Engineer: How does an antibody grip a surface where greasy side chains lie among charges of both signs? That is the problem at this site on the PqqA binding protein of Acinetobacter baylyi.

The target sequence is: MASKRIIRMSDLLHTTPVFNRGYRFQWEQAQQSYVILYPEGLVRLNESATLILKQIDGKLTVHDIIQNLSAQFPDATGLDQDIVEFLKQAESRQWICLQ

The starting antibody Fv is: VH: EVQLVQSGAEVKKPGESLKISCKGSGYSFTFYDIGWVRQMPGKGLEWMGMIDPLKSHKYYSEKFKVQVTISADKSISTAYLQWSSLKASDTAMYYCARSTLISFNALAYWGQGTLVTVSS VL: DIVMTQTPLSLSVTPGQPASISCRSSQSLLQDDGRNLLHWYLQKPGQSPQLLIYEASNRASGVPDRFSGSGSGTDFTLKISRVEAEDVGVYYCMQSIKLPLTFGQGTKVEIK

Backbone model:
């Protein structure tokens, strides 16, 4: 029963997010927020997106990022699912690559 | 599952104060902005403002900036909308709504609404 | 503030026929990364608004595929390929590219 391939986030958990070439995560004084910068413009980020993207250093796995953020937000609220969903969306927008 | 549960309907008189609530569950409350939307009887939707519960940063539509106070208590996963002195023109349905992670300020999840009636 | 203008404001549709609602914004809703920050909501009678379409063309979870969104920049369209009785209500577009968030006036859809 538990051996079925029902759902594993595990194909992501061992990957390491890296910002793609040409995409930069940084503070923008004019925006008073963190942004994703790329050659054609920028995208403003809210606080929750900023918290996740601050974890991306090319060394931490998705599992590590979930662990770090869960320690900061210890309520049982499905944070792992939220982080995985965000990272998949960021990959689809080509901000990051999951290695 | 994400849920936003608002406090019950209120019947008030002009000049009275009021604080209505919106309790979030099924998600990490401090990760997402909560917005407030007004719907006057028979009218459309008006965004009033929002709060970032993590840092308590608030943004108000200019129309509502001096009319209401938006706040949150992250220890109980609850956002608030508050009037110090109600007017008859405040009679409306008030919704709270939660944003998405990546499409900033898209209002993906809505509370059931709180009907506020202000009459003498 | 970005003004959102919907047409028509009211729409009577024979069951099973298509419906189309237009939304026009006073400023471009196209974000620099190519996304249009325009969303569609349905408020059924006596209910809260529900998200139908986000970022112009993406259906929200659980939304039937008879609903589709299109458009870019300042002109957007919501289409219902075959209107059903459960689709009755008021449809709103909303932009999220700039604060304050602003809604269109709403389009009331009813069955004739």
């Amino acid at each position: 029963m538990a051996s079925k391939r029902i759902i594993r986030m595990s194909d992501l958990l061992h990957t390491t997010p890296v910002f793609n070439r040409g995409y930069r995560f940084q503070w923008e004084q004019a925006q008073q927020s963190y942004v994703i910068l790329y050659p054609e413009g920028l995208v403003r980020l809210n606080e929750s997106a900023t918290l996740i993207l601050k974890q991306i250093d090319g060394k931490l796995t998705v599992h590590d990022i979930i662990q770090n953020l869960s320690a900061q937000f210890p309520d049982a609220t499905g944070l792992d699912q939220d982080i995985v969903e965000f990272l998949k969306q960021a990959e689809s927008r080509q901000w990051i690559c999951l290695q | 599952e994400v849920q936003l549960v608002q406090s019950g309907a209120e019947v008030k008189k002009p000049g009275e104060s009021l604080k209505i609530s919106c309790k979030g569950s099924g998600y990490s409350f401090t990760f997402y902005d909560i917005g407030w939307v007004r719907q006057m009887p028979g009218k459309g939707l008006e965004w009033m403002g929002m709060i970032d519960p993590l840092k308590s940063h608030k943004y108000y539509s200019e129309k509502f900036k001096v009319q209401v106070t938006i706040s949150a208590d992250k220890s109980i996963s609850t956002a608030y909308l508050q009037w110090s002195s109600l007017k008859a023109s405040d009679t409306a349905m008030y919704y709270c709504a939660r944003s998405t992670l990546i499409s900033f300020n898209a209002l993906a999840y809505w509370g059931q609404g709180t009907l506020v009636t202000v009459s003498s | 503030d970005i003004v959102m203008t919907q047409t028509p404001l009211s729409l009577s549709v024979t069951p099973g026929q298509p419906a189309s609602i237009s939304c026009r914004s006073s400023q471009s809703l196209l974000q620099d990364d190519g996304r249009n920050l325009l969303h569609w909501y349905l408020q059924k009678p006596g209910q809260s608004p529900q998200l139908l379409i986000y970022e112009a063309s993406n259906r929200a979870s659980g939304v039937p595929d008879r609903f589709s969104g299109s458009g870019s920049g300042t002109d957007f369209t919501l289409k219902i390929s075959r209107v059903e009785a459960e689709d009755v209500g008021v449809y709103y577009c909303m932009q999220s590219i700039k604060l304050p968030l602003t809604f269109g006036q709403g389009t009331k859809v009813e069955i004739k």

Analyst: It has to cover the greasy parts without burying unpartnered charges. All structures and binding effects here are computed estimates that await experimental confirmation. Numbering is sequential along each chain, not by an antibody scheme.

Engineer: The first design pairs heavy-chain Y32F in CDR-H1 with light-chain D32N in CDR-L1. The tyrosine hydrogen-bonds to target D82; the aspartate has a backbone hydrogen bond with target Y38. Is association less stable?

Analyst: No, predicted stability is about the same, so the start remains the current lead. Phenylalanine lacks the bonding hydroxyl, but no reliable structure shows why that is tolerated.

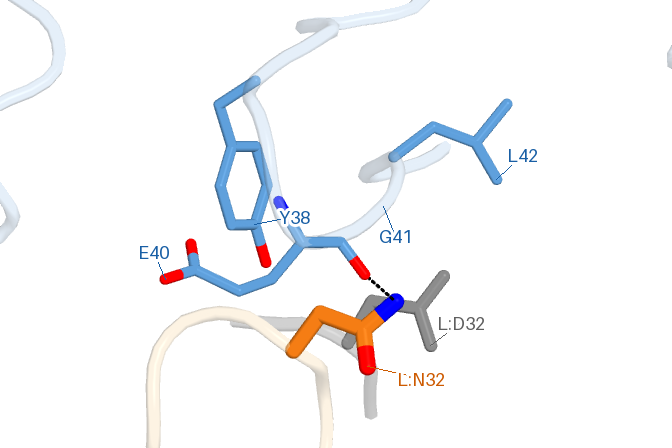
Light-chain D32N near target Y38 and G41, with the old side chain gray, the new one orange and target residues blue. The close-ups each come from a single predicted structure, whose polar contacts are dashed; the text follows the consensus of the predictions, so the two can differ.

Engineer: Heavy-chain L54 in CDR-H2 touches target L51 and F73; heavy-chain L101 in CDR-H3 touches target D82 and F86. Tighter or looser after L54V and L101Y?

Analyst: Neither, by prediction, and neither mutation is kept. The geometry is uncertain, though both replacements could preserve some hydrophobic contact.

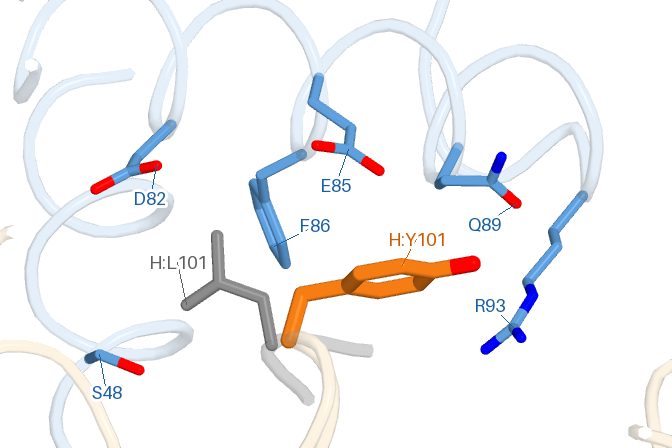
Heavy-chain L101Y near target D82 and F86.

Engineer: Heavy-chain I102 lies against target F86, Q89, R93 and W95; light-chain D33 meets target Y38 and V43. How does I102Y with D33I rank?

Analyst: It is predicted to bind more strongly and becomes the current lead. The tyrosine touches target Q89 and the isoleucine target R93, while light-chain Q31 gains target V43. Resettling of CDR-L1 may help, but neither mutation can be credited alone.

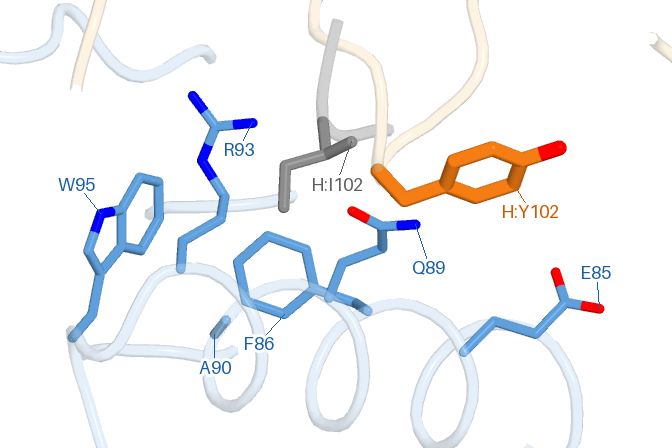
Heavy-chain I102Y near target F86, Q89, R93 and W95.

Engineer: Light-chain I33 and R35 both touch target R93. Is binding better or worse with I33D and R35Y?

Analyst: Worse, the prediction suggests, so the lead stands. Removing repulsion between arginines sounds helpful, and no dependable structure explains the loss.

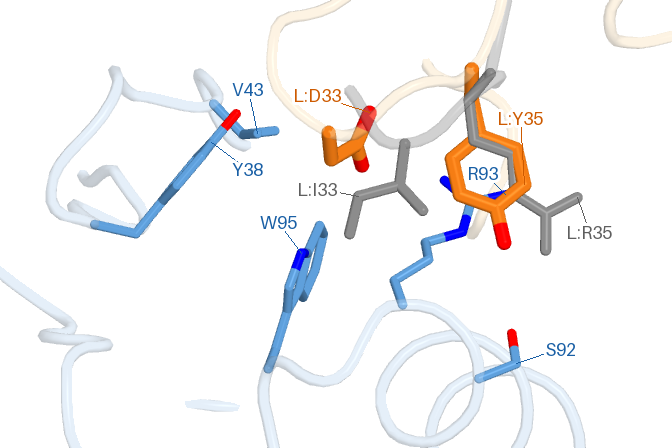
Light-chain I33D and R35Y near target Y38 and R93, with the old binder overlaid on the new pose.

Engineer: Heavy-chain S103 has no steady target contact. Does S103Q destabilize association when paired with light-chain I33D, beside target R93?

Analyst: Yes, predicted stability falls sharply, and both are dropped. The pose is unclear; a longer side chain might disturb CDR-H3.

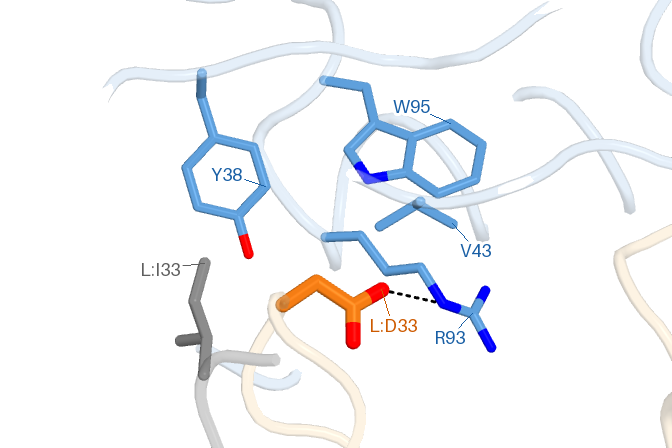
Light-chain I33D near target V43 and R93, with the old binder overlaid on the new pose.

Engineer: Light-chain Q31 touches target V43, and light-chain K98 in CDR-L3 grazes target R44. Tighter or looser after Q31A and K98Q?

Analyst: Neither, as modelled, so the lead is unchanged. The alanine makes a backbone hydrogen bond with target Y38, and the new glutamine still grazes target R44. Neither original side chain seems essential here.

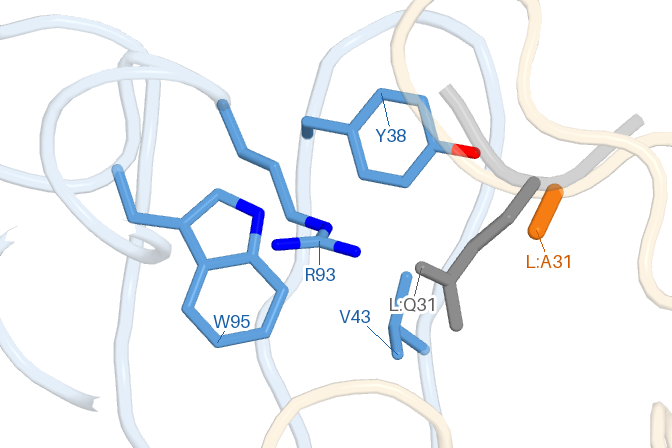
Light-chain Q31A near target Y38 and V43.

Engineer: Rank heavy-chain L54K with light-chain R35D and E55D against the current lead. The leucine touches target L51 and F73; the arginine adjoins target R93, which the CDR-L2 glutamate salt-bridges.

Analyst: The lead is predicted stronger and stays. Without a trustworthy pose, I can only suggest that lysine suits the greasy patch poorly, or that the shortened acid cannot reach its partner.

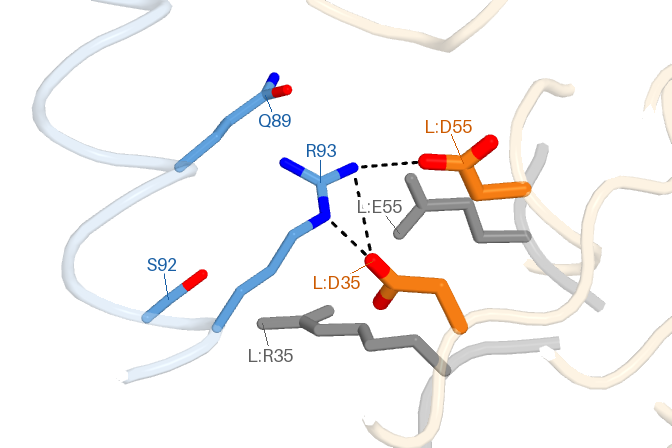
Light-chain R35D and E55D near target Q89, S92 and R93.

Engineer: Heavy-chain S28 touches target A76, and heavy-chain F31 nestles among target S48, L51, I52, F73 and L79. Better or worse with S28I and F31H, plus light-chain I33L beside target R93?

Analyst: Far worse, by prediction, so none is kept. Placement is uncertain, but the smaller, more polar histidine may fill that hydrophobic pocket badly.

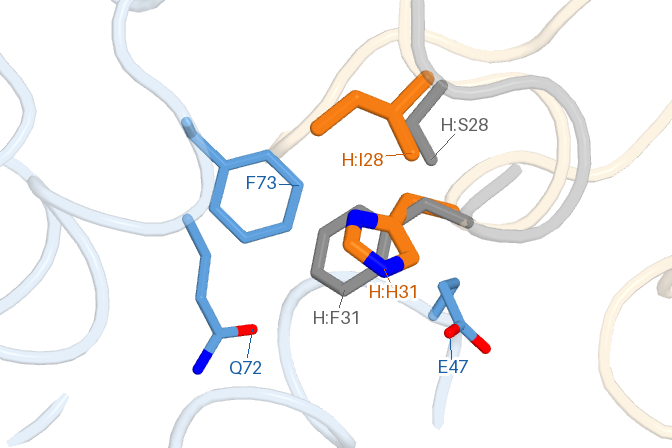
Heavy-chain F31H and S28I with target E47, Q72 and F73, the old binder overlaid on the new pose.

Engineer: Heavy-chain F31T changes the same pocket residue. It comes with heavy-chain L101Q and F104L, whose original residues both touch target F86. Is association less stable?

Analyst: Yes, much less in the prediction, and the lead holds. No clear pose emerges, but together these mutations plausibly remove too much hydrophobic surface.

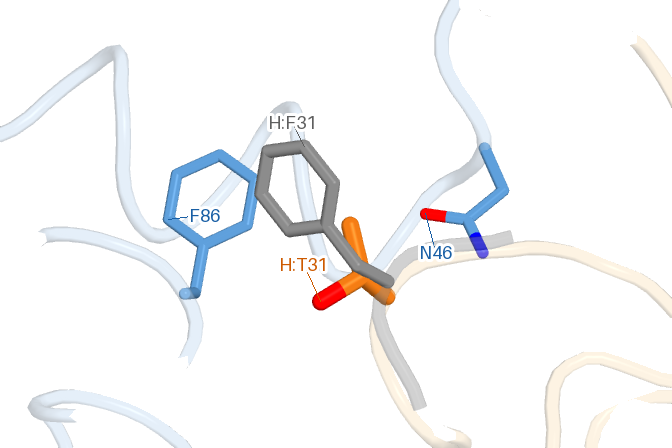
Heavy-chain F31T with target N46 and F86, the old binder overlaid on the new pose.

Engineer: Heavy-chain S28 touches target A76, and heavy-chain Y102 touches target Q89. Tighter or looser after S28A and Y102I?

Analyst: Tighter, as computed, making this the current lead. The restored isoleucine meets target F86, Q89, R93 and W95, while the alanine brushes target A76, T77, L79 and D82. Broader packing may explain it, though the contributions are not separated.

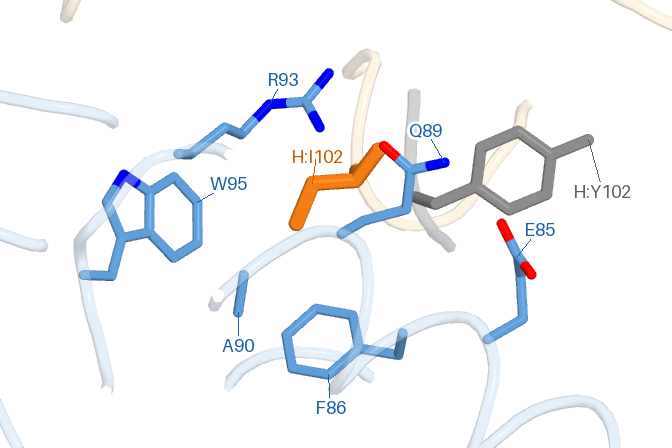
Heavy-chain Y102I near target F86, Q89, R93 and W95.

Engineer: Light-chain Q31 now touches target V43 and has a backbone hydrogen bond with target Y38; light-chain I33 touches target R93 and Q94. How does Q31A with I33D rank?

Analyst: The lead is predicted stronger and stays. The aspartate salt-bridges target R93, but the alanine has no steady contact, and heavy-chain Y32 and L54 lose packing. A new salt bridge evidently need not improve the whole interface.

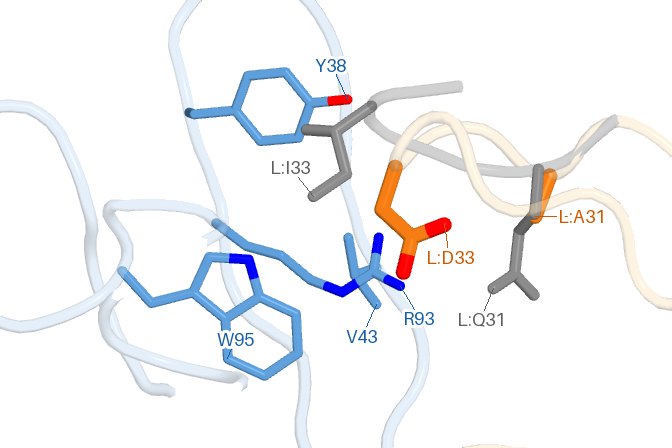
Light-chain I33D and Q31A near target Y38, V43 and R93, with the old binder overlaid on the new pose.

Engineer: Heavy-chain K55 touches target E47, heavy-chain I102 the target's F86 and W95 patch, and light-chain R35 target R93. Better or worse with K55E, I102F and R35Y?

Analyst: Most likely neither, says the prediction, so none is carried forward. The phenylalanine adds target A90 and the tyrosine hydrogen-bonds to target S92, but the glutamate sits near negative target E47. Gains and costs may cancel.

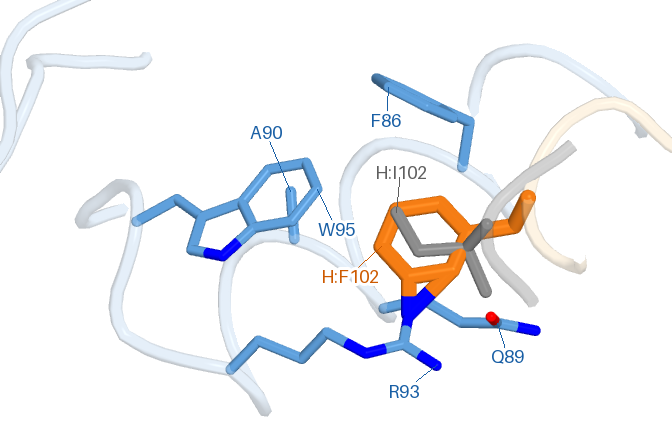
Heavy-chain I102F near target F86, A90 and W95.

Engineer: Does heavy-chain F31H, in the pocket by target F73, destabilize association when combined with light-chain Q31Y, beside target Y38 and V43?

Analyst: Yes, greatly, as modelled, and both are discarded. The structure is unresolved, but histidine again accompanies a large loss, suggesting the pocket prefers phenylalanine.

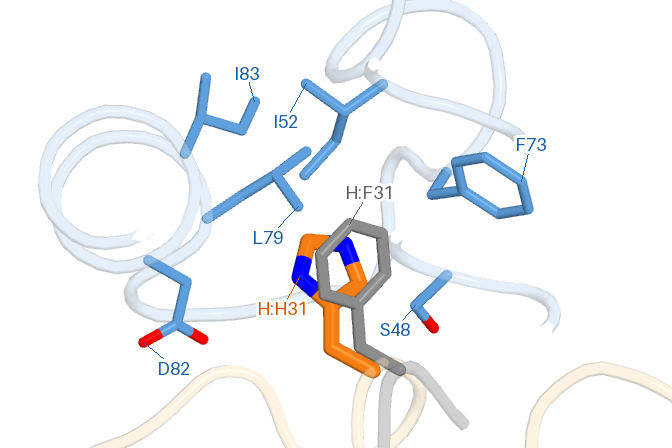
Heavy-chain F31H near target I52, F73 and L79.

Engineer: Heavy-chain H57 in CDR-H2 hydrogen-bonds to target E47. Tighter or looser after H57I with light-chain Q31M, again beside target Y38 and V43?

Analyst: Much looser, by prediction, so the lead stays. There is no reliable pose, but isoleucine's side chain cannot hydrogen-bond and might leave that acid poorly partnered.

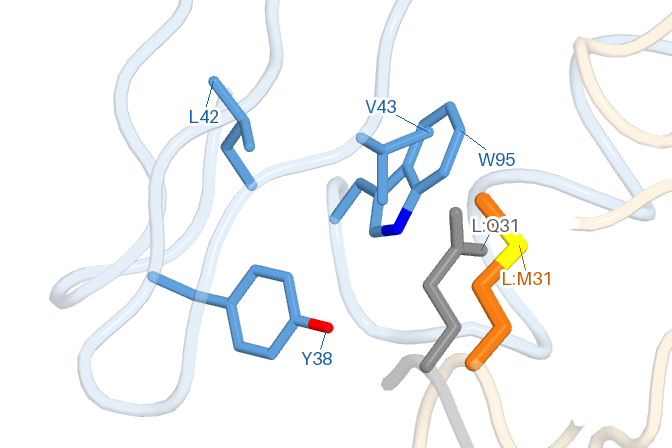
Light-chain Q31M near target Y38 and V43.

Engineer: Rank heavy-chain F31M and Y32R against the current lead. They replace the pocket phenylalanine and the tyrosine bonded to target D82.

Analyst: The lead binds more strongly in the prediction and remains. Methionine occupies the pocket and arginine salt-bridges target D82, but CDR-H2 loses contacts with target E47, including the heavy-chain H57 hydrogen bond. That loss, or methionine's flexibility, may outweigh the bridge.

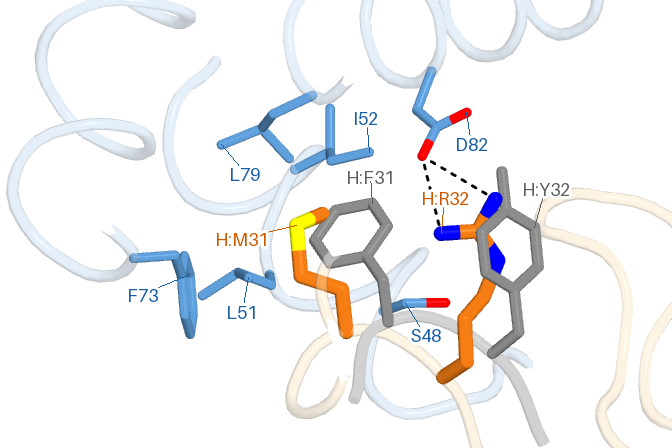
Heavy-chain F31M and Y32R near target I52, F73 and D82.

Engineer: Heavy-chain Y59 only skims target R44. Better or worse with Y59D and, at the pocket, heavy-chain F31E?

Analyst: Far worse is the expectation, so neither stays. The arrangement is uncertain, but burying glutamate among hydrophobic residues would probably be costly.

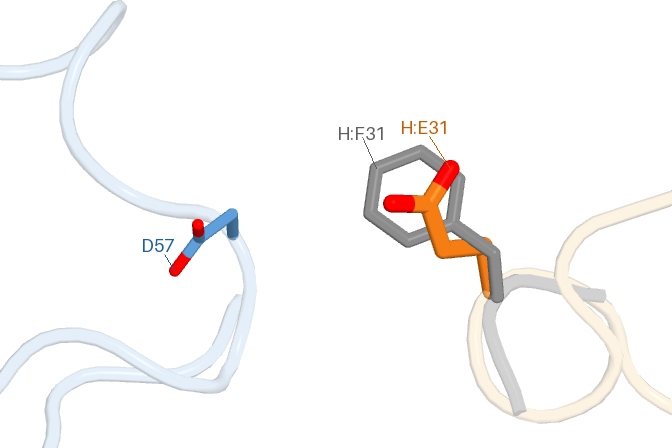
Heavy-chain F31E with target D57, the old binder overlaid on the new pose.

Engineer: Heavy-chain A28 brushes the target's A76 loop; light-chain D32 contacts target Y38 and V43 and hydrogen-bonds to target W95. Do A28L and D32Y make association less stable?

Analyst: Yes, far less, as computed, and the lead holds. Both add bulk, so crowding is possible, though no dependable structure confirms it.

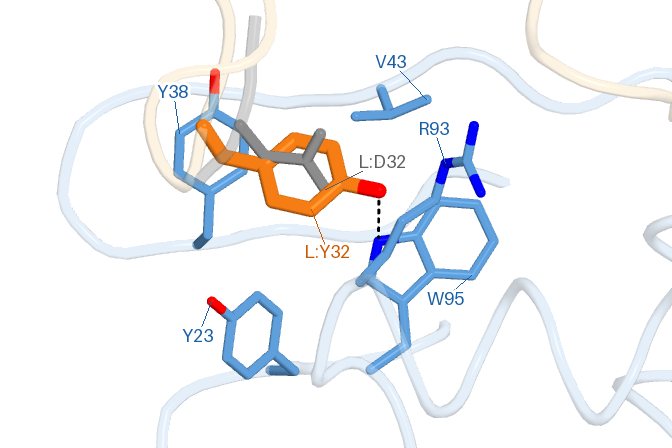
Light-chain D32Y near target Y38, V43 and W95.

Engineer: Tighter or looser after light-chain Q31V, R35M and L99D? The glutamine meets target Y38 and V43, the arginine target R93, and the leucine nothing steadily.

Analyst: Looser, by prediction, so all are dropped. Valine and methionine keep those neighbors, and aspartate salt-bridges target R44. However, heavy-chain H57 again loses its hydrogen bond to target E47, which may contribute.

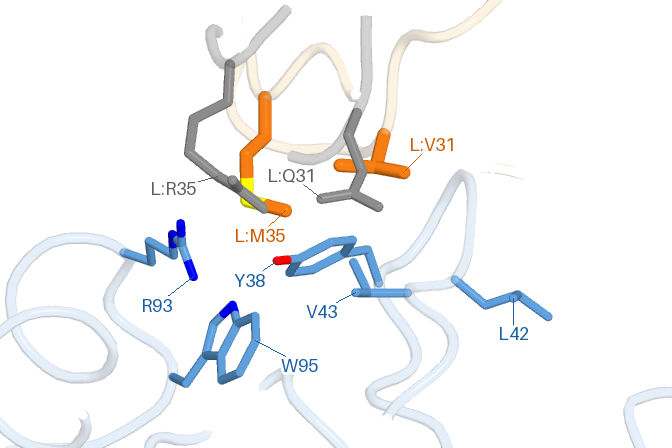
Light-chain Q31V and R35M near target Y38, V43 and R93.

Engineer: Heavy-chain D52 in CDR-H2 lies against target E47, while light-chain I33 and R35 touch target R93. How do D52Q, I33D and R35Y together rank?

Analyst: This design is predicted far stronger and becomes the current lead. Glutamine contacts target E47, tyrosine rests against target R93, and aspartate regains target V43 and the backbone hydrogen bond with target Y38. Relieving repulsion at both charged sites is a plausible reason. The same light-chain pair fared worse earlier, which points toward heavy-chain D52Q, but heavy-chain positions 28 and 102 also differed then.

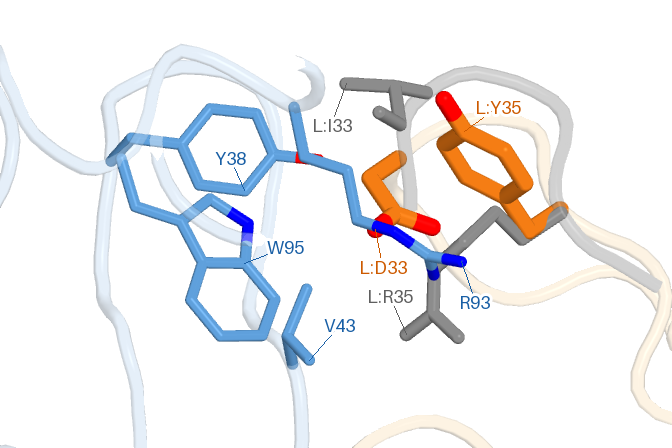
Light-chain I33D and R35Y near target Y38, V43 and R93, with the old binder overlaid on the new pose.

Engineer: Which design is best overall?

Analyst: That one, which differs from the start by heavy-chain S28A and D52Q and light-chain R35Y. Its predicted binding is far better than the start's, with moderate confidence in the modelled interface.

Its sequence is: VH: EVQLVQSGAEVKKPGESLKISCKGSGYAFTFYDIGWVRQMPGKGLEWMGMIQPLKSHKYYSEKFKVQVTISADKSISTAYLQWSSLKASDTAMYYCARSTLISFNALAYWGQGTLVTVSS VL: DIVMTQTPLSLSVTPGQPASISCRSSQSLLQDDGYNLLHWYLQKPGQSPQLLIYEASNRASGVPDRFSGSGSGTDFTLKISRVEAEDVGVYYCMQSIKLPLTFGQGTKVEIK

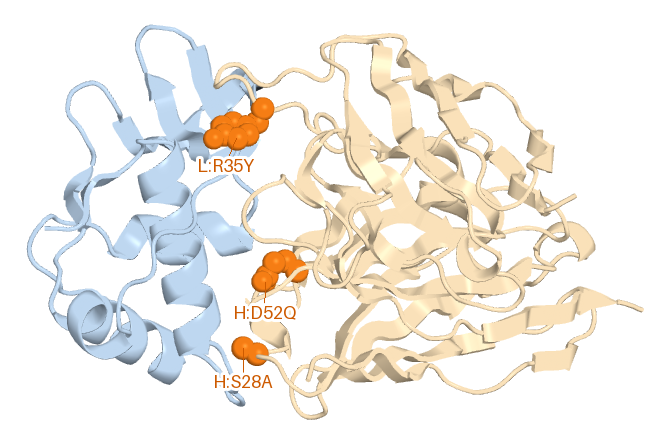
The final complex, with the target pale blue, the binder pale orange and side chains that differ from the start as orange spheres.

Engineer: What does this target want from a binder?

Analyst: The predictions favor hydrophobic anchors: heavy-chain F31 among target L51, I52, F73 and L79, heavy-chain L101 and I102 around target F86, and heavy-chain F104 beside target L45. Every design replacing heavy-chain F31 fares worse, though each carries other mutations too. A small alanine suits heavy-chain position 28.

Around those anchors, they favor hydrogen bonds from heavy-chain Y32 to target D82 and heavy-chain H57 to target E47, backbone bonds linking light-chain D32 and D33 with target Y38, and a salt bridge from light-chain E55 to target R93. The best combination has neutral residues at heavy-chain 52 and light-chain 35, where like charges originally meet, although heavy-chain D33 remains near target E47.

They argue against polar residues in the phenylalanine pocket, against enlarging heavy-chain 28 and light-chain 32 together, and against adding salt bridges at the expense of existing contacts.